Substitutions in a nanobody against a DP-EP family protein

The target was a DP-EP family protein from Alteromonadales.

Target sequence: MFPQIKRIKSRVLASQGCEPVVQFYDSEQKSWDEEVVLDFNRSGMAIFTLDTDDSADPYIFFGALQKTEDGCNPDTNWDFMINGAGNIICFNNDCQSAQDISVRLTLIQRGDDEFANAIISADPMIKNRPD

Starting nanobody sequence: QLQLVESGGGLVQAGGSMRLSCAASGSIIIDMMGWHRQAPGKQRELVAAIMNRNTRYDDSVKGRFTISRDNTKNTVYLQMNSLKVEDTAVYYCARKTLGGRKKIYWGQGTQVTVSS

Computed backbone of the complex, before any changes:
């Protein structure tokens, strides 16, 4: 049985006067949303890509945090890799037990204000239900 | 208020080493932490950043500087090795909070002077 590969298109939506948000493309609804749920029933990968624009100062992935239910233990043992350009972040998911894993992606904006313009996503949620 | 206290700066000969410390007044586990520097007549620039296990370095310091953190002491470190005169600057600790209130906090800065 082949591993599950989930590819998620992502973007940063910025409006004048509004704080930027991270969105994910829902191919079933053909719309962008700040939330995304990834269902796994066996080991696999989640691959997030950033839609780039012609901006001189694009956002790139910088890391990820695991959010716990009680919010008291935000440390993550999440295995992730980010490519050299910073527009792809990959997660290995072993799917060893039934569990829900809340992840928050962090992004920085390249340029002189990288630190000031860092943002965090609302999702993904990984739902593991092994067969 | 959140506070950042830098320490460890001073005068050092070229080729030497120095470690900067930045103590935060609260938990930094979910924050992006970093060191910036500003040389006279130049804009402030990012030197190194850390969030979780991921780090980012300016090309001019890669292989010479190492950022690290101790979450139990809420402290971030910058180990600077093989220092050059060009590293002379005021170094600022920075904290970007990403949970709850999204704001950037700066320390007062510490002078690093590298002499030939």
């Amino acid at each position: 049985m082949f591993p599950q590969i989930k590819r998620i298109k992502s973007r940063v939506l910025a409006s004048q006067g509004c704080e930027p948000v991270v969105q994910f493309y829902d191919s079933e609804q053909k719309s962008w949303d700040e939330e995304v749920v990834l269902d796994f029933n066996r080991s696999g990968m989640a691959i997030f890509t950033l839609d780039t624009d012609d901006s001189a100062d694009p956002y790139i992935f910088f890391g990820a945090l695991q959010k716990t239910e009680d919010g008291c233990n935000p440390d993550t043992n999440w295995d992730f890799m980010i490519n050299g350009a910073g527009n792809i972040i990959c997660f290995n998911n072993d799917c060893q037990s039934a569990q829900d894993i809340s992840v928050r992606l962090t992004l920085i904006q390249r340029g002189d204000d990288e630190f000031a313009n860092a943002i965090i996503s609302a999702d993904p949620m990984i739902k593991n239900r092994p067969d | 208020q959140l506070q950042l206290v830098e320490s460890g700066g001073g005068l050092v000969q070229a080729g030497g080493s120095m470690r900067l410390s930045c103590a935060a007044s609260g938990s930094i586990i979910i924050d992006m932490m970093g060191w910036h520097r500003q040389a006279p007549g130049k804009q402030r620039e990012l030197v190194a950043a850390i969030m979780n296990r991921n780090t980012r370095y300016d090309d001019s310091v890669k292989g010479r500087f190492t950022i690290s953190r101790d979450n139990t002491k809420n402290t971030v470190y910058l180990q600077m090795n093989s220092l050059k005169v060009e590293d002379t600057a005021v170094y600022y600790c920075a904290r970007k909070t990403l949970g709850g209130r999204k704001k950037i906090y700066w320390g007062q800065g510490t002078q690093v002077t590298v002499s030939s």

All structures, and all verdicts on whether binding rose, fell or held steady, were computed rather than measured.

1. K96→G, in the nanobody's CDR3, was predicted to be deleterious. The lysine had rested against target F115 and A118 and hydrogen-bonded to the backbone of A116. With glycine, the nanobody could not be placed reliably on the target. Lysine offers a long hydrocarbon stem and a polar tip, and giving up both probably removed an anchor. The starting sequence remained the working design.

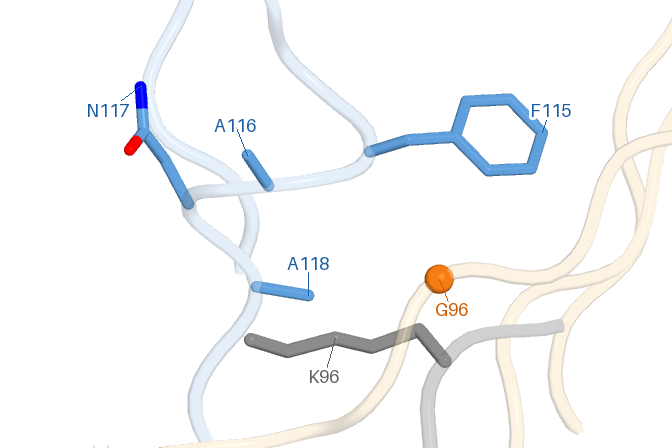
K96→G beside target F115, A116 and A118, with the old side chain in gray, the new one in orange and the target's residues in blue. Dashes in these pictures mark polar contacts in a single prediction; the text goes by what most predictions agree on, which may be fewer bonds.

2. With K96→Y, predicted affinity was lower than for the working design, and no trustworthy complex emerged. Bulk alone therefore seemed insufficient here: a rigid ring may be unable to follow lysine's path along target F115 and A118 to the backbone of A116. Lysine was kept.

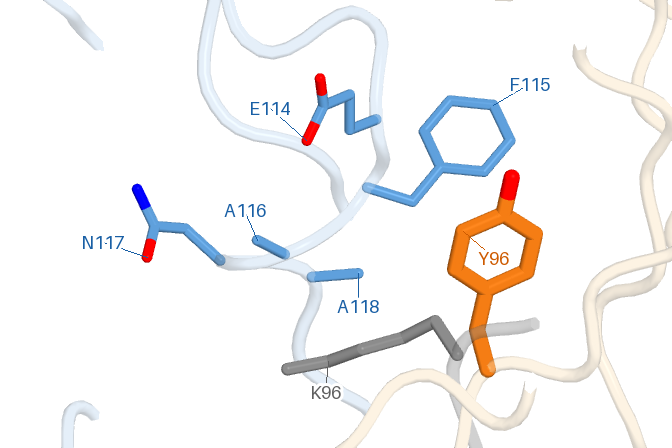
K96→Y with target E114, F115, A116 and A118.

3. M32→W, in CDR1, was expected to hurt. Methionine had nestled among target F62, I108, F115 and A118, whereas the tryptophan design had no well-defined binding mode. This hydrophobic patch probably accommodated a flexible chain more readily than a broad indole, and methionine stayed.

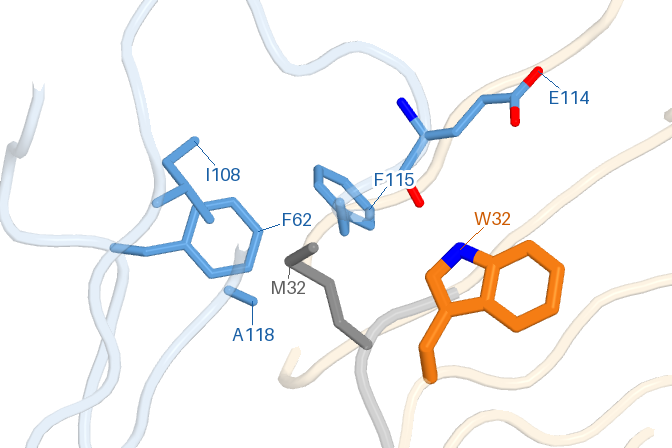
M32→W among target F62, I108, F115 and A118.

4. The CDR2 substitution N52→T was predicted to be neutral. Asparagine's hydrogen bond to the backbone of target A64 gave way to packing between threonine and target P74. The new contact may have roughly paid for the lost one. The working design was unchanged.

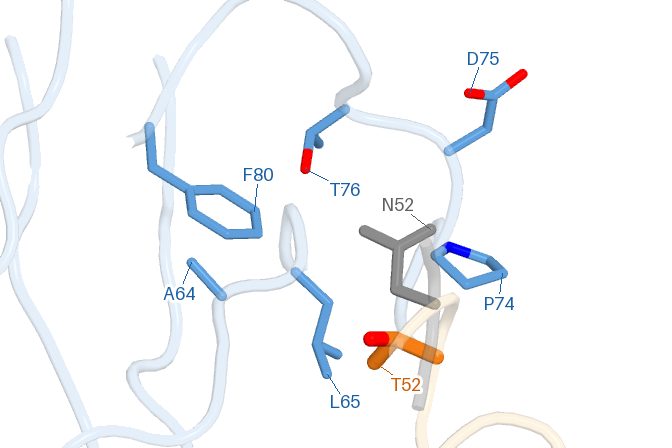
N52→T near target A64, P74 and F80.

5. I30→F, in CDR1, left predicted affinity about the same. Isoleucine had only grazed target L65 and P74, while phenylalanine lay against L65 and C72. Elsewhere, nanobody R53 gained a salt bridge to target D79. These added contacts did not explain the flat result, and the substitution was not retained.

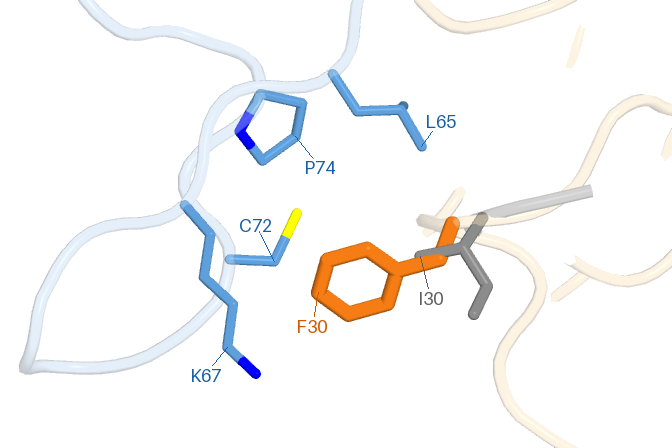
I30→F with target L65, K67, C72 and P74.

6. T55→V, in CDR2, was expected neither to help nor to hurt. Both side chains made only glancing contact with target F62, so exchanging a hydroxyl for a methyl group probably mattered little to the interface. Threonine remained.

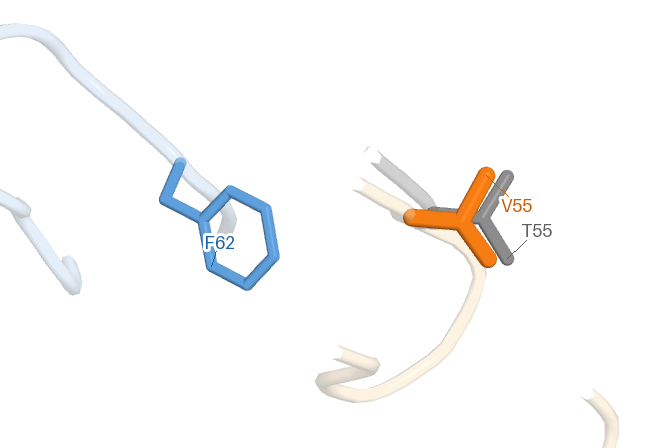
T55→V beside target F62.

7. With L98→F, in CDR3, the modelled interface improved. Phenylalanine preserved leucine's contacts with target A118, I119 and I120 and also reached T106, suggesting that the larger, flat side chain covered these strand residues more fully. Other nanobody residues may have contributed: L46 now touched target E114, N52 met target F80, and R53 hydrogen-bonded to the backbone of that same F80. This became the working design.

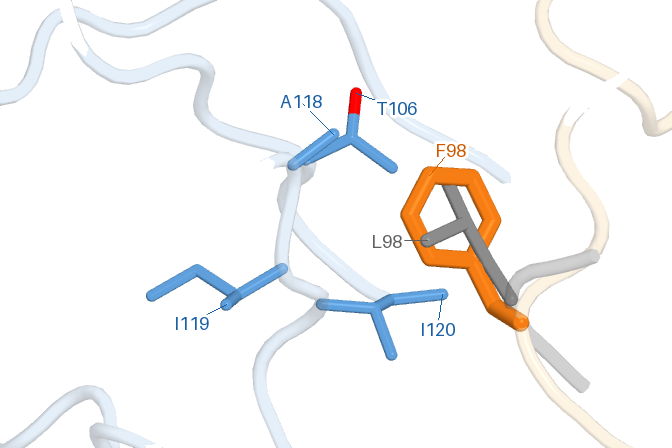
L98→F against target T106, A118, I119 and I120.

8. I30→D, in CDR1, was predicted to be beneficial. In the working design, isoleucine leaned on target L65. Aspartate maintained that contact and added a salt bridge to target K67, although nanobody L46 parted from target E114. Since phenylalanine had made little difference here earlier, complementary charge seemed more useful than extra hydrophobic surface. D30 was carried forward with F98.

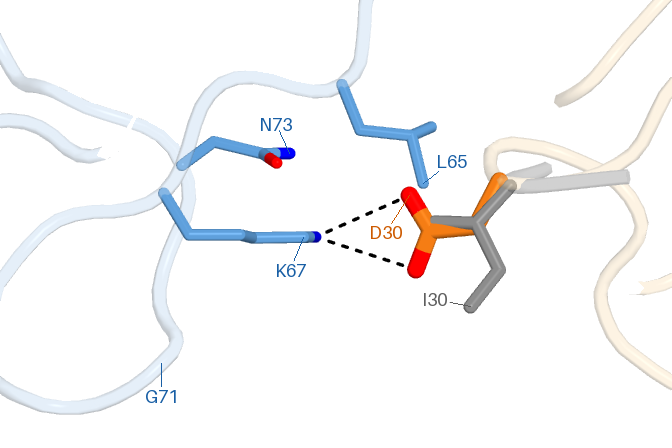
I30→D near target L65 and K67.

9. Predicted affinity was essentially unchanged by A94→F, at the base of CDR3. Like alanine, phenylalanine contacted target F115, but nanobody H36 and K96 lost their contacts with that ring, while nanobody I29 gained one with target D75. The larger residue apparently displaced its neighbours' packing for no net benefit, and alanine was kept.

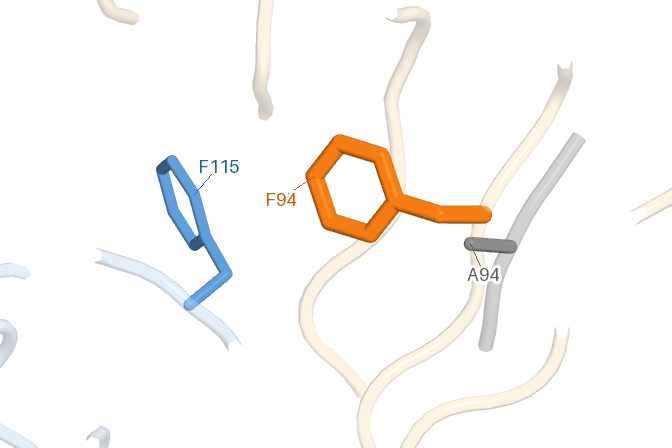
A94→F beside target F115.

10. The modelled interface deteriorated with N54→R, in CDR2. Arginine still lay against target F62 and I82, but asparagine's hydrogen bond to the backbone of F62 disappeared. A short amide probably suited the distance to this strand better than a long, charged side chain. The working design retained asparagine.

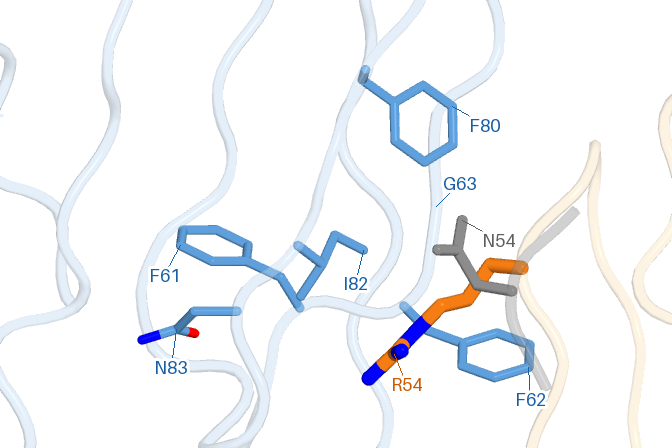
N54→R with target F62, F80 and I82.

11. G34→R, in CDR1, was predicted to be strongly deleterious. Glycine had only brushed target F115, and with arginine no dependable bound arrangement was found. Because glycine has no side chain, its faint contact may have concealed a tight space with no room for a large, charged group. The substitution was dropped.

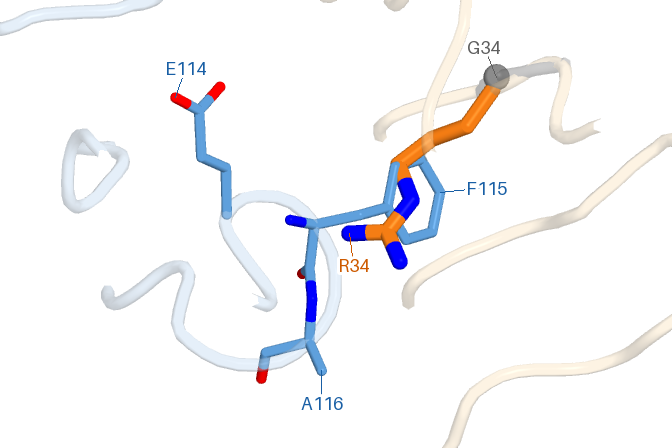
G34→R, laid onto the working design's pose, with target E114, F115 and A116.

12. N52→S, in CDR2, was expected to hurt. Asparagine had hydrogen-bonded to the backbone of target A64 and rested on F80, whereas serine bonded to the backbone of target P74. Nanobody N54 picked up the F80 contact, but nanobody D30, A49 and F98 lost packing against target L65, F62 and T106, respectively. The smaller residue may have shifted how the loops sat. Threonine, neutral in an earlier background, had an extra methyl group that perhaps compensated through packing. Asparagine stayed.

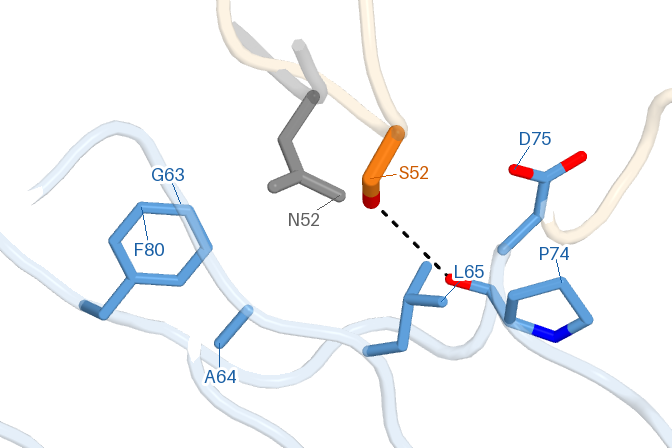
N52→S near target A64, P74 and F80.

13. Predicted affinity was higher with G99→E, in CDR3. Glycine had made no consistent contact with the target, while glutamate formed a salt bridge with target R104. The acidic side chain appeared to put an idle position to use by reaching a nearby positive charge. E99 joined D30 and F98 in the working design.

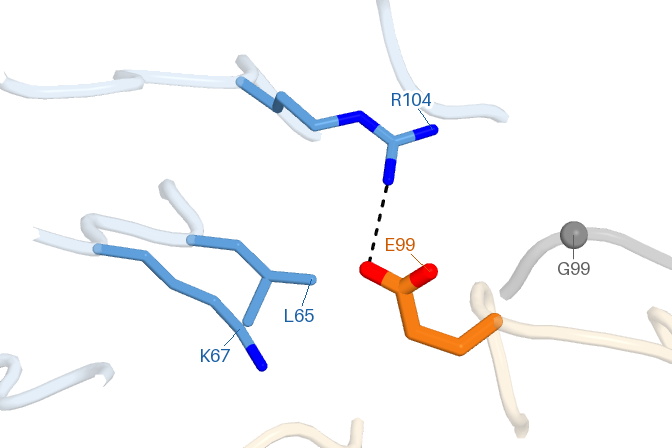
G99→E with target L65, K67 and R104.

14. K102→D, in CDR3, was predicted to be neutral. Lysine had formed a salt bridge with target E19 in the starting complex, but in the working design it only skimmed E19 and I120. Aspartate made no persistent contact. There was probably little left to lose by reversing the charge, and the substitution was not adopted.

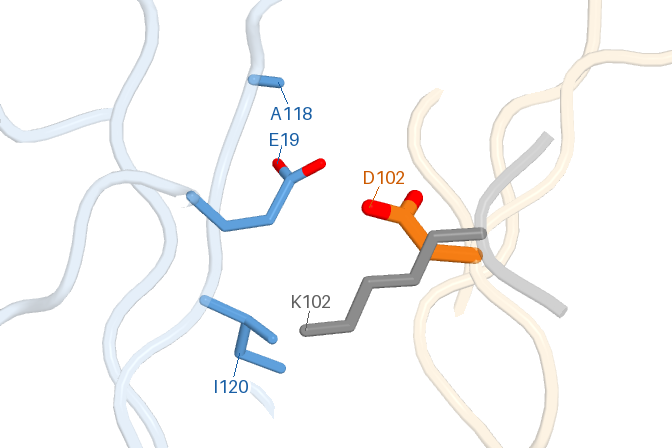
K102→D near target E19, A118 and I120.

15. With G34→D, in CDR1, the modelled interface deteriorated sharply. Glycine had sat at the edge of target F115, and aspartate found no stable partner. Nanobody M32 lost contact with target F115, nanobody K96 lost its hydrogen bond to target A116, and nanobody F98 came away from target I119. New packing by nanobody M51 on target G63 and T106, and by nanobody N54 on target I82, did not compensate. As both charges fared much worse than glycine, crowding or burial of a charge near F115 was the likely cause. Glycine was kept.

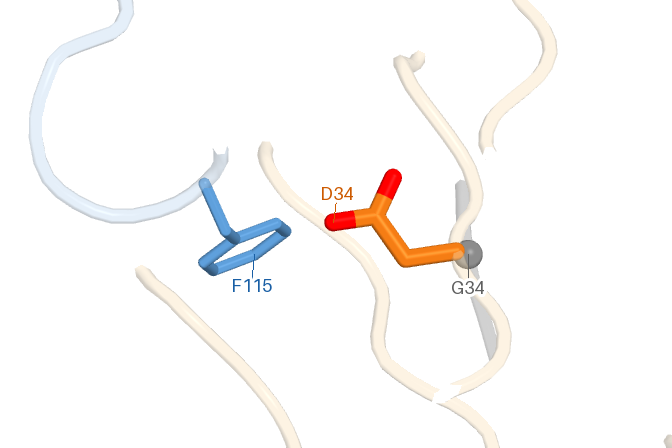
G34→D beside target F115.

The best design overall carried I30→D/L98→F/G99→E. Its predicted affinity was far higher than that of the starting nanobody, and its interface was modelled with confidence.

Final sequence: QLQLVESGGGLVQAGGSMRLSCAASGSIIDDMMGWHRQAPGKQRELVAAIMNRNTRYDDSVKGRFTISRDNTKNTVYLQMNSLKVEDTAVYYCARKTFEGRKKIYWGQGTQVTVSS

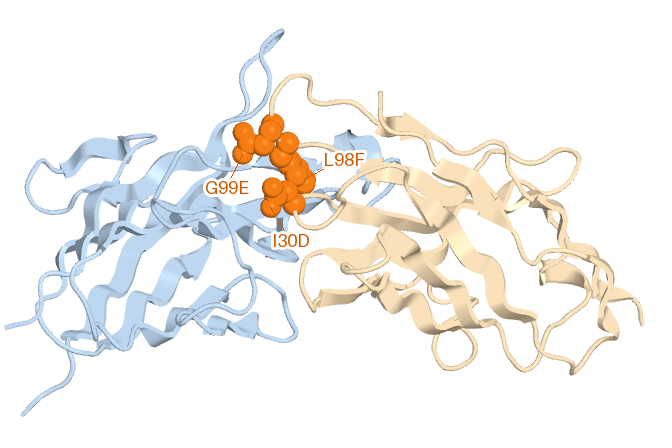
The whole final complex, with the target in pale blue, the nanobody in pale orange and the side chains that differ from the start as orange spheres.

The predictions favored a binder that covered the target's hydrophobic surface around F62, I108, F115 and A118. Flexible M32 of the nanobody lay at its centre, supported by H36, A49, M51, R56, A94 and I104, while an aromatic ring at nanobody position 98 spanned target T106 and A118 to I120. They also favored side chains able to hydrogen-bond to the target's backbone: asparagine at nanobody positions 52 and 54 for target A64 and F62, and lysine at 96 for target A116. Around this core, acidic residues at nanobody positions 30 and 99 were preferred, pairing with target K67 and R104.

The substitutions tried at nanobody positions 55, 94 and 102 offered no predicted gain. The changes to avoid, by these predictions, were tryptophan at 32, serine at 52, arginine at 54, glycine or tyrosine at 96 and, above all, a charged side chain in place of the nanobody's G34, next to target F115.